# Designing a minibinder for a Chryseobacterium CdiI protein

Our target is a CdiI immunity protein domain-containing protein from Chryseobacterium.

Target sequence: METQITEVNRIIDTYLNFEFLSAIDEGQYKETVIEFFKNMDQLKARGLDKNDEFIRFINEIYYDRSEKFEEHPVYEERIQTVFSEITEYCSPPYFWTTPLEVYLKNKWGLLVNDDI

Starting binder: MSEQDLRDIWVQLRFIIVMMKKMAKEGASIDDAIGKARKDLDDALDFMKDKLSDEDYEILEKKLNELKENLEKYDSIDDIADAVKETLEEILSQ

Every structure and outcome we discuss is a computed prediction, with no experiment behind it.

## Round 1: F47→Y

It seems that F47→Y, placed in the starting binder, our first reference, is unfavorable to predicted binding. F47, on the binder's second helix, rests against target D52 and I55. Tyrosine keeps only I55, so perhaps its hydroxyl fits poorly here. We keep phenylalanine.

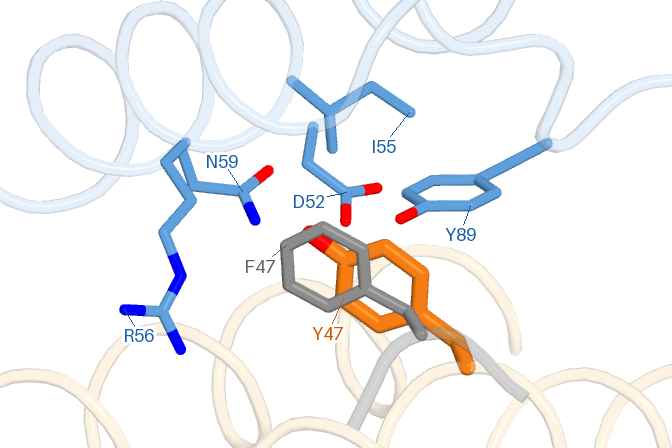
F47→Y near target D52, I55 and R56, with the old side chain gray, the new one orange and target residues blue. These views use one predicted model apiece and draw its polar contacts as dashes; the text follows the consensus of the predictions, so the two can differ.

## Round 2: R7→K and F15→M

Benchmarked against the reference, the R7→K and F15→M variant comes out about equal in predicted binding. Both sit on the binder's first helix. Lysine still touches target Y63 but loses arginine's salt bridge to target E60. Methionine retains target Y62, F83 and Y89, trading Q80 for S84. The mutations might be harmless or might offset each other, and we adopt neither.

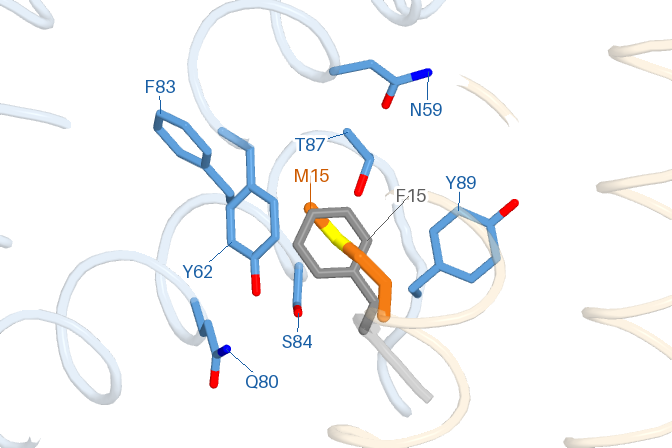
F15→M among target Y62, Q80, F83, S84 and Y89.

## Round 3: R7→A

Predicted affinity after R7→A stands below that of the reference. Alanine still meets target Y63, but gives up both the bridge to target E60 and most of the side chain. Either loss could matter, and R7 stays.

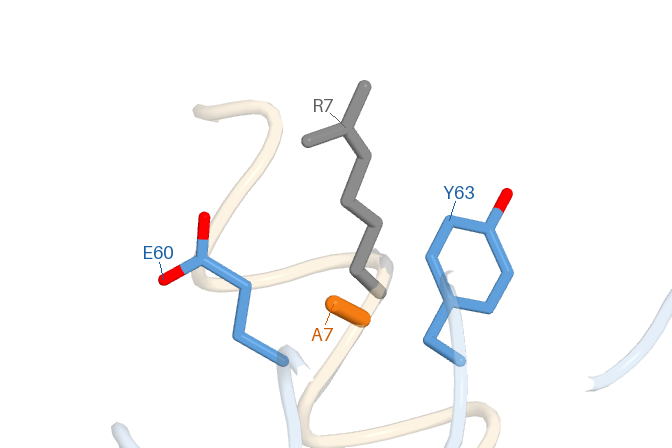
R7→A beside target E60 and Y63.

## Round 4: D8→Y, V18→L and D50→S

Together, D8→Y, V18→L and D50→S seem to hurt predicted binding badly. In the reference, binder D8 forms a salt bridge with target R56 and a hydrogen bond with target N59. Binder V18 touches target Q80, while D50, in a binder loop, has no lasting partner. The variant cannot be placed reliably on the target, so we cannot single out a cause. We discard all three.

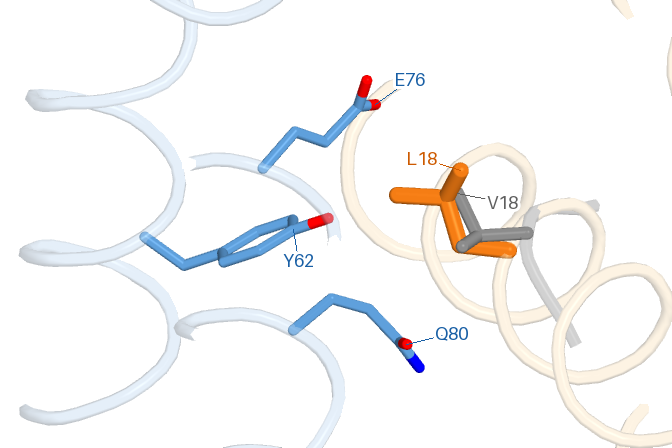
V18→L near target Y62, E76 and Q80.

## Round 5: R14→Q, F15→Y and D50→V

Put simply, R14→Q, F15→Y and D50→V give a binder predicted to stick far less tightly. Again, its placement is uncertain. Glutamine cannot reproduce R14's salt bridge to target E76, and tyrosine adds a hydroxyl where F15 nestles among target Y62, F83 and Y89. Those are plausible costs, but the loop mutation may contribute too. The reference stands.

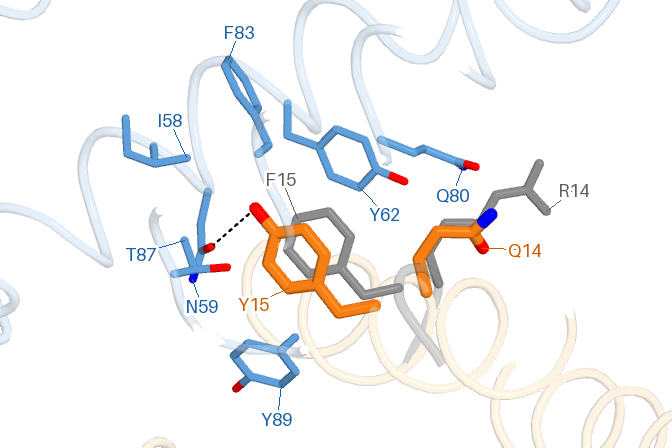
F15→Y and R14→Q near target Y62, Q80, F83 and Y89.

## Round 6: R7→I

It seems that R7→I, placed in the reference, is favorable to predicted binding. Isoleucine gives up the bridge to target E60, yet lies against both Y63 and N59 of the target. Alanine lost that bridge too and fared worse, which suggests that sufficient nonpolar bulk can more than replace the charge. This becomes our reference.

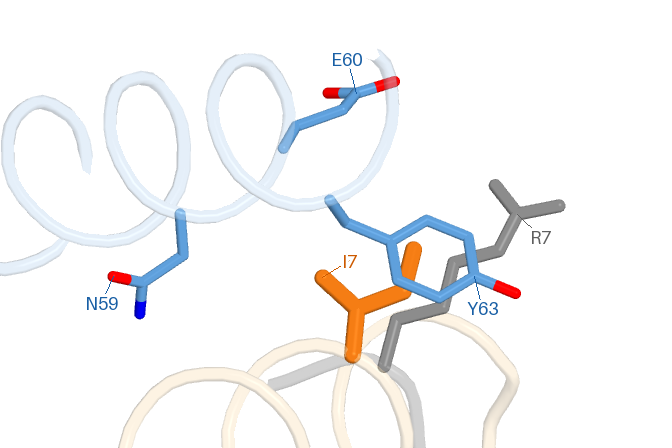
R7→I beside target N59, E60 and Y63.

## Round 7: V18→I, K22→R and F47→A

Benchmarked against the reference, the V18→I, K22→R and F47→A variant falls behind in predicted binding. Isoleucine keeps valine's contacts with target E76 and Q80. Where lysine only grazed the target, arginine bridges to E77 and hydrogen-bonds to Q80 and T81. But alanine loses target I55, and binder K51 loses its bridge to target D52. Those losses may outweigh the new bonds, and we carry nothing forward.

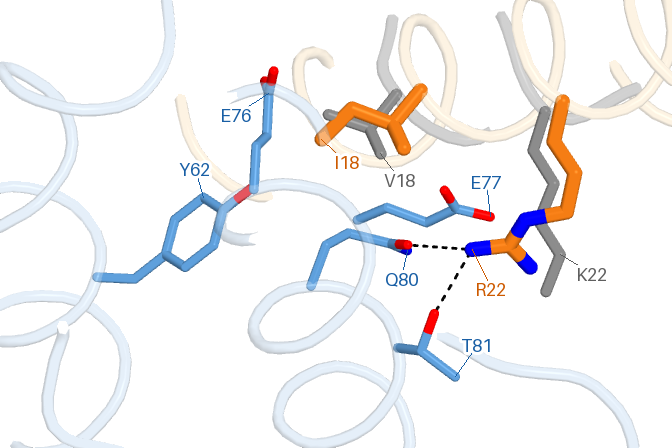
V18→I and K22→R near target E76, E77, Q80 and T81.

## Round 8: V11→A and V18→S

Predicted affinity after V11→A and V18→S stands far above that of the reference. Alanine preserves valine's contacts with target N59 and Y62, while serine supplies a hydrogen bond to target Q80. Binder R14 also bonds to that glutamine, and binder F15 and I16 pick up target T87 and Y89, respectively. Smaller side chains may let the first helix settle differently, though we cannot divide the credit. Both enter the reference.

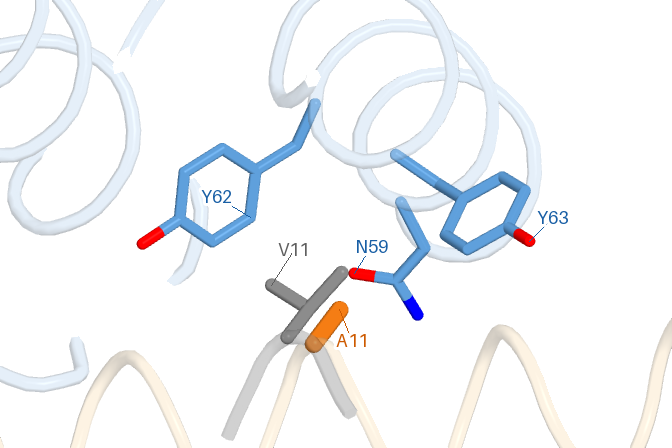
V11→A beside target N59, Y62 and Y63.

## Round 9: F47→K

The F47→K change seems to hurt predicted binding severely. Phenylalanine now spans target D52, I55 and R56, whereas lysine holds none of them consistently. Distant binder contacts with target Y89 and C90 disappear too. A flexible, charged chain is probably a poor substitute for the ring, so we retain F47.

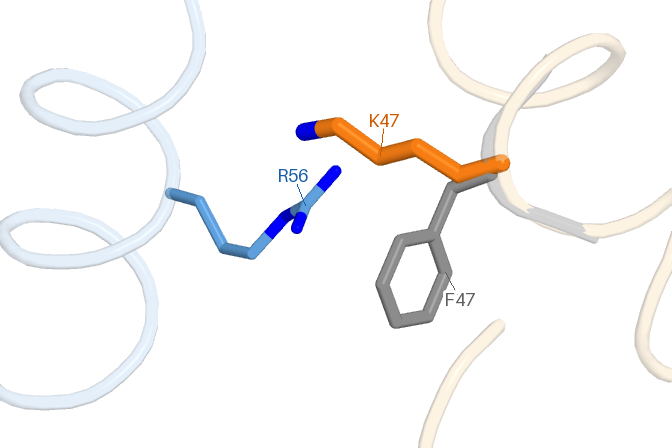
F47→K near target R56, with the old binder laid onto the new pose.

## Round 10: D50→V

Put simply, D50→V makes this binder stick less tightly in the prediction. Binder D50 lies near target D52, so we might expect removing that like charge to help. Yet valine finds no lasting partner, and neighboring K51 no longer rests against that target aspartate. Perhaps D50 supports the loop's shape, though the contacts do not establish this. We keep it.

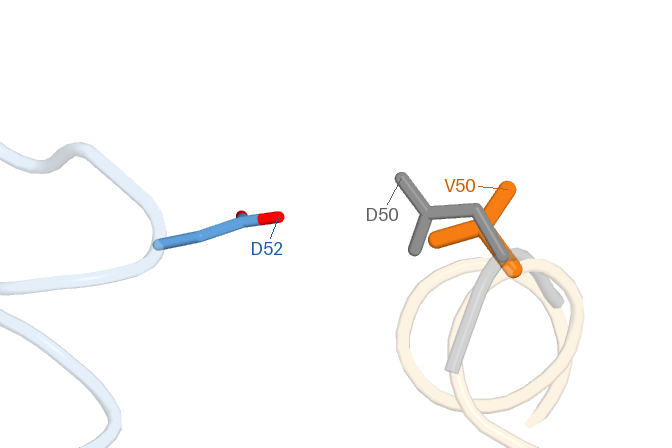
D50→V near target D52.

## Round 11: D8→L and F47→N

It seems that D8→L with F47→N is strongly unfavorable to predicted binding. Leucine cannot make aspartate's bonds to target R56 and N59, and asparagine loses the ring's whole patch. The binder shifts, and its D5 also loses a bridge to target R56. Either mutation could be responsible, and we take neither.

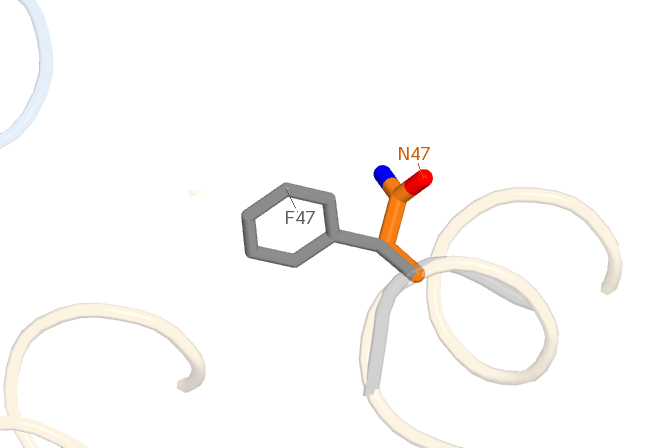
F47→N with the old binder laid onto the new pose and no target residue near enough to draw.

## Round 12: F47→Y

Benchmarked against the current reference, the F47→Y variant ranks far lower for predicted binding. As in round 1, tyrosine holds only target I55, this time giving up both D52 and R56. The binder's first helix also loses contacts with target Q80, T87 and Y89. One hydroxyl apparently disturbs the fit well beyond its own site, so F47 remains.

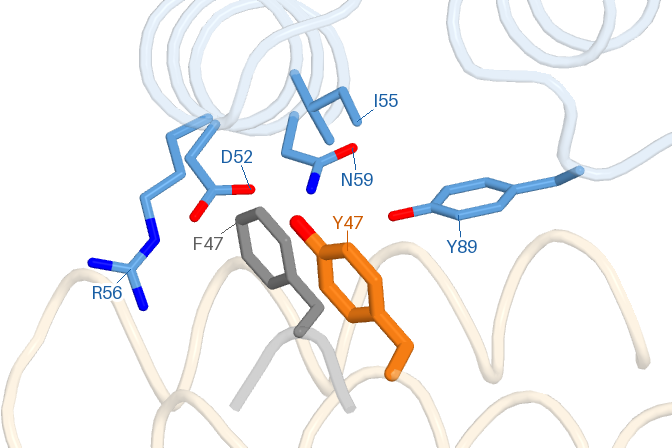
F47→Y near target D52, I55, R56 and N59.

## Round 13: D40→N

Predicted affinity after D40→N stands above that of the reference. Both side chains lie against target Y89 from the second helix. Binder K36 gains target S91 but loses its hydrogen bond to the target's C90 backbone, and binder R14 loses its bond to target Q80. These exchanges do not clearly explain the gain, though shedding a negative charge near target E88 might. We adopt N40.

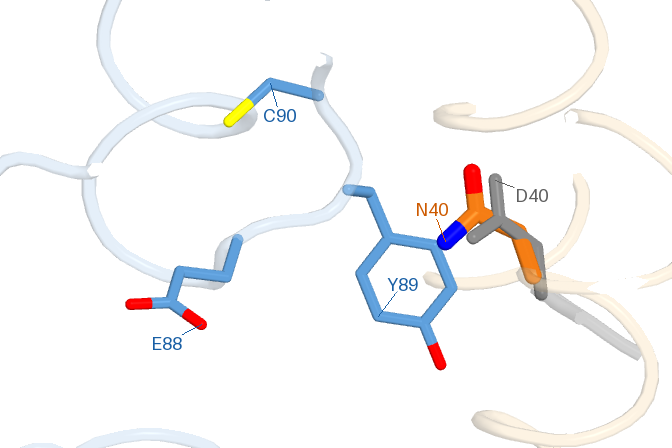
D40→N beside target E88, Y89 and C90.

## Round 14: A11→V, N40→W and A44→V

The combination of A11→V, N40→W and A44→V seems to help predicted binding. Restoring V11 adds target Y63 to its contacts. Tryptophan covers target Y89 and C90, and V44 makes nonpolar contact with that tyrosine where A44 had a backbone hydrogen bond. A few first-helix contacts go, but greater coverage of the target's loop may compensate. All three enter the reference, with their separate contributions unknown.

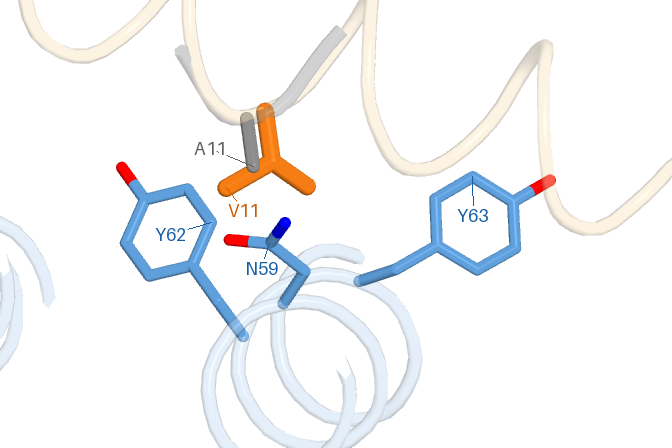
A11→V beside target N59, Y62 and Y63.

## Round 15: D43→E and F47→W

Put simply, D43→E with F47→W loosens the binder's predicted grip. Tryptophan keeps all three of phenylalanine's partners and adds a hydrogen bond to target D52. However, glutamate only skims target E88 and Y89, where aspartate sat against the tyrosine, and binder K51 loses target R56. We cannot say which mutation costs more, and we leave both behind.

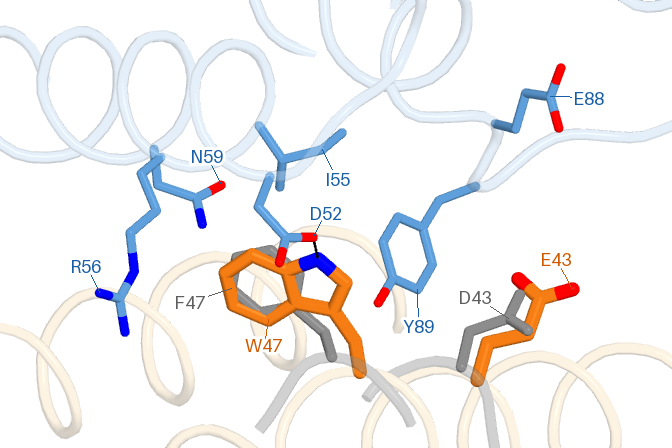
F47→W and D43→E near target D52, I55, R56, E88 and Y89.

## Round 16: D8→T, D43→R and V44→M

It seems that the trio D8→T, D43→R and V44→M is very unfavorable to predicted binding. Arginine gains hydrogen bonds to the target backbone at T87 and E88. But threonine loses the bridge to target R56 and hardly reaches target N59, while methionine only brushes target Y89. The new bonds apparently cannot make up for this, so the reference holds.

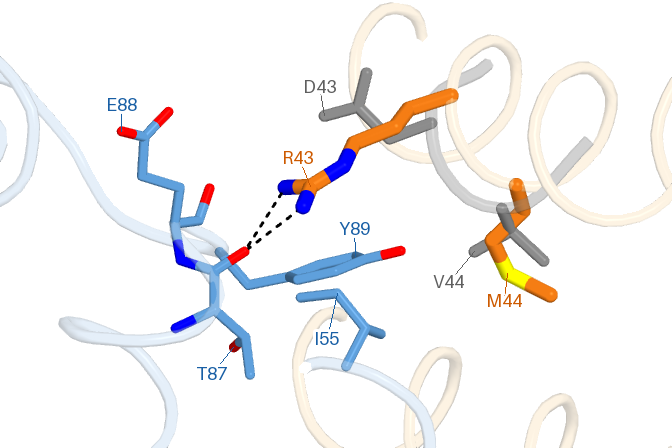
D43→R and V44→M near target T87, E88 and Y89.

## Round 17: D8→E

Benchmarked against the reference, the D8→E variant comes out far lower in predicted binding. The charge is unchanged, yet one extra methylene costs both the bridge to target R56 and the hydrogen bond to target N59. Binder D5 and F47 lose that arginine as well. This site appears to require aspartate's length as well as its charge. D8 stays.

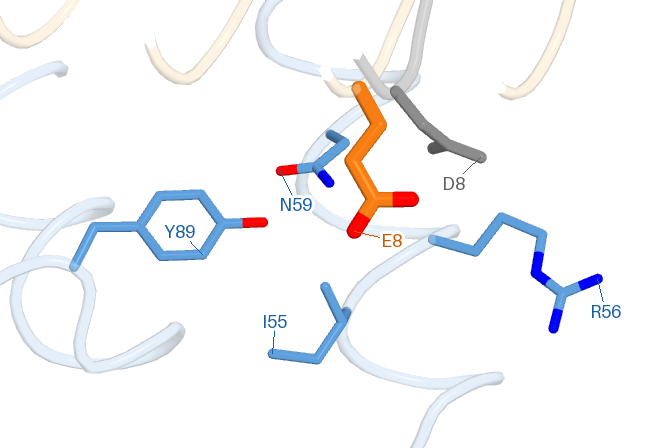
D8→E near target R56 and N59.

## Round 18: F47→Q

Predicted affinity after F47→Q stands far below that of the reference. Glutamine makes only glancing contact with target D52 and I55. Binder K51 loses its bridge to that aspartate and sits near the like charge of target R56. The ring may help organize this whole corner, and we keep it.

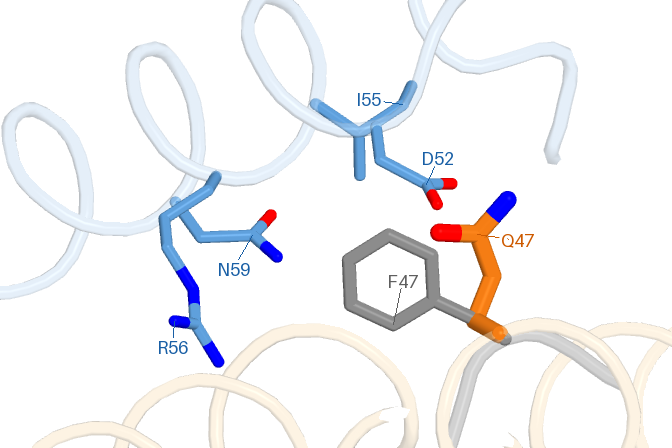
F47→Q near target D52, I55 and R56.

## Round 19: D5→S

The D5→S change seems to do essentially nothing to predicted binding. Serine gives up the first helix's outer salt bridge to target R56, scarcely touching it. That bridge therefore looks dispensable, perhaps because binder D8 supplies another. With no gain, we keep D5.

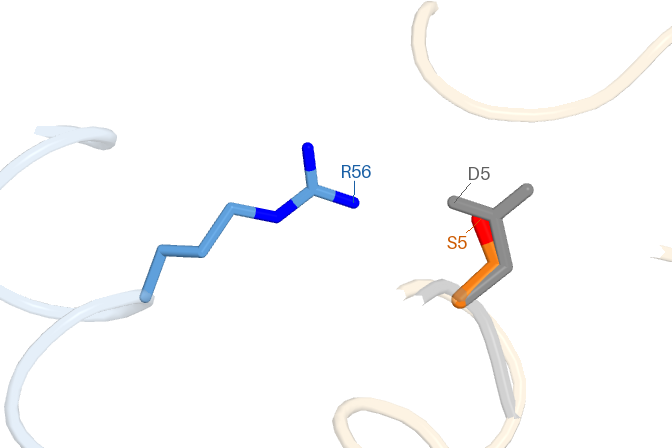
D5→S beside target R56.

## What this target wants

Our best design comes from round 14. It carries R7→I, V18→S, D40→W and A44→V relative to the start, has a confidently modelled interface, and is predicted to bind far better.

Final binder: MSEQDLIDIWVQLRFIISMMKKMAKEGASIDDAIGKARKWLDDVLDFMKDKLSDEDYEILEKKLNELKENLEKYDSIDDIADAVKETLEEILSQ

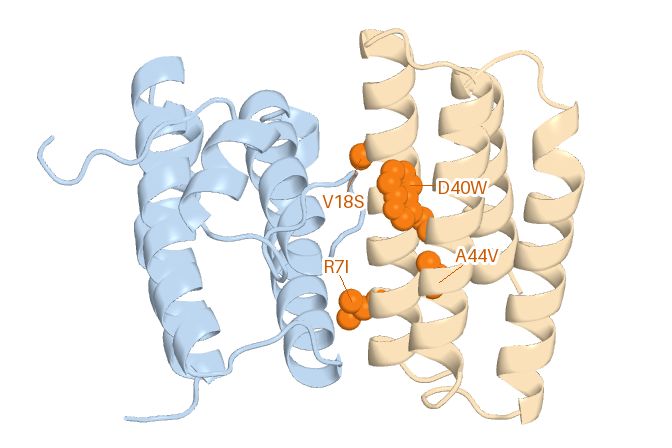
The final complex, with the target pale blue, the binder pale orange and side chains that differ from the start as orange spheres.

The predictions favor two anchors in the binder: aspartate at 8, bonding to target R56 and N59, and phenylalanine at 47, against target D52, I55 and R56. Every variant that replaces either fares worse, including the conservative single mutations D8→E and F47→Y.

Along the first helix, they favor isoleucine at 7 against target Y63. Binder W10, V11 and F15 cover the target's aromatic surface, and R14 pairs with target E76, though their individual value is untested. Small, polar S18 beside target Q80 looks suitable, but arrives only with another mutation.

On the second helix, the predictions favor removing the charge at 40, and then W40 and V44 around target Y89, as a set with V11.

They argue against shrinking position 7 to alanine, altering either anchor, or putting valine at 50. Above all, they favor fit over the mere presence of polar bonds: the bridges from binder positions 5 and 7 can be spared, while the one from D8 appears to need just the right reach.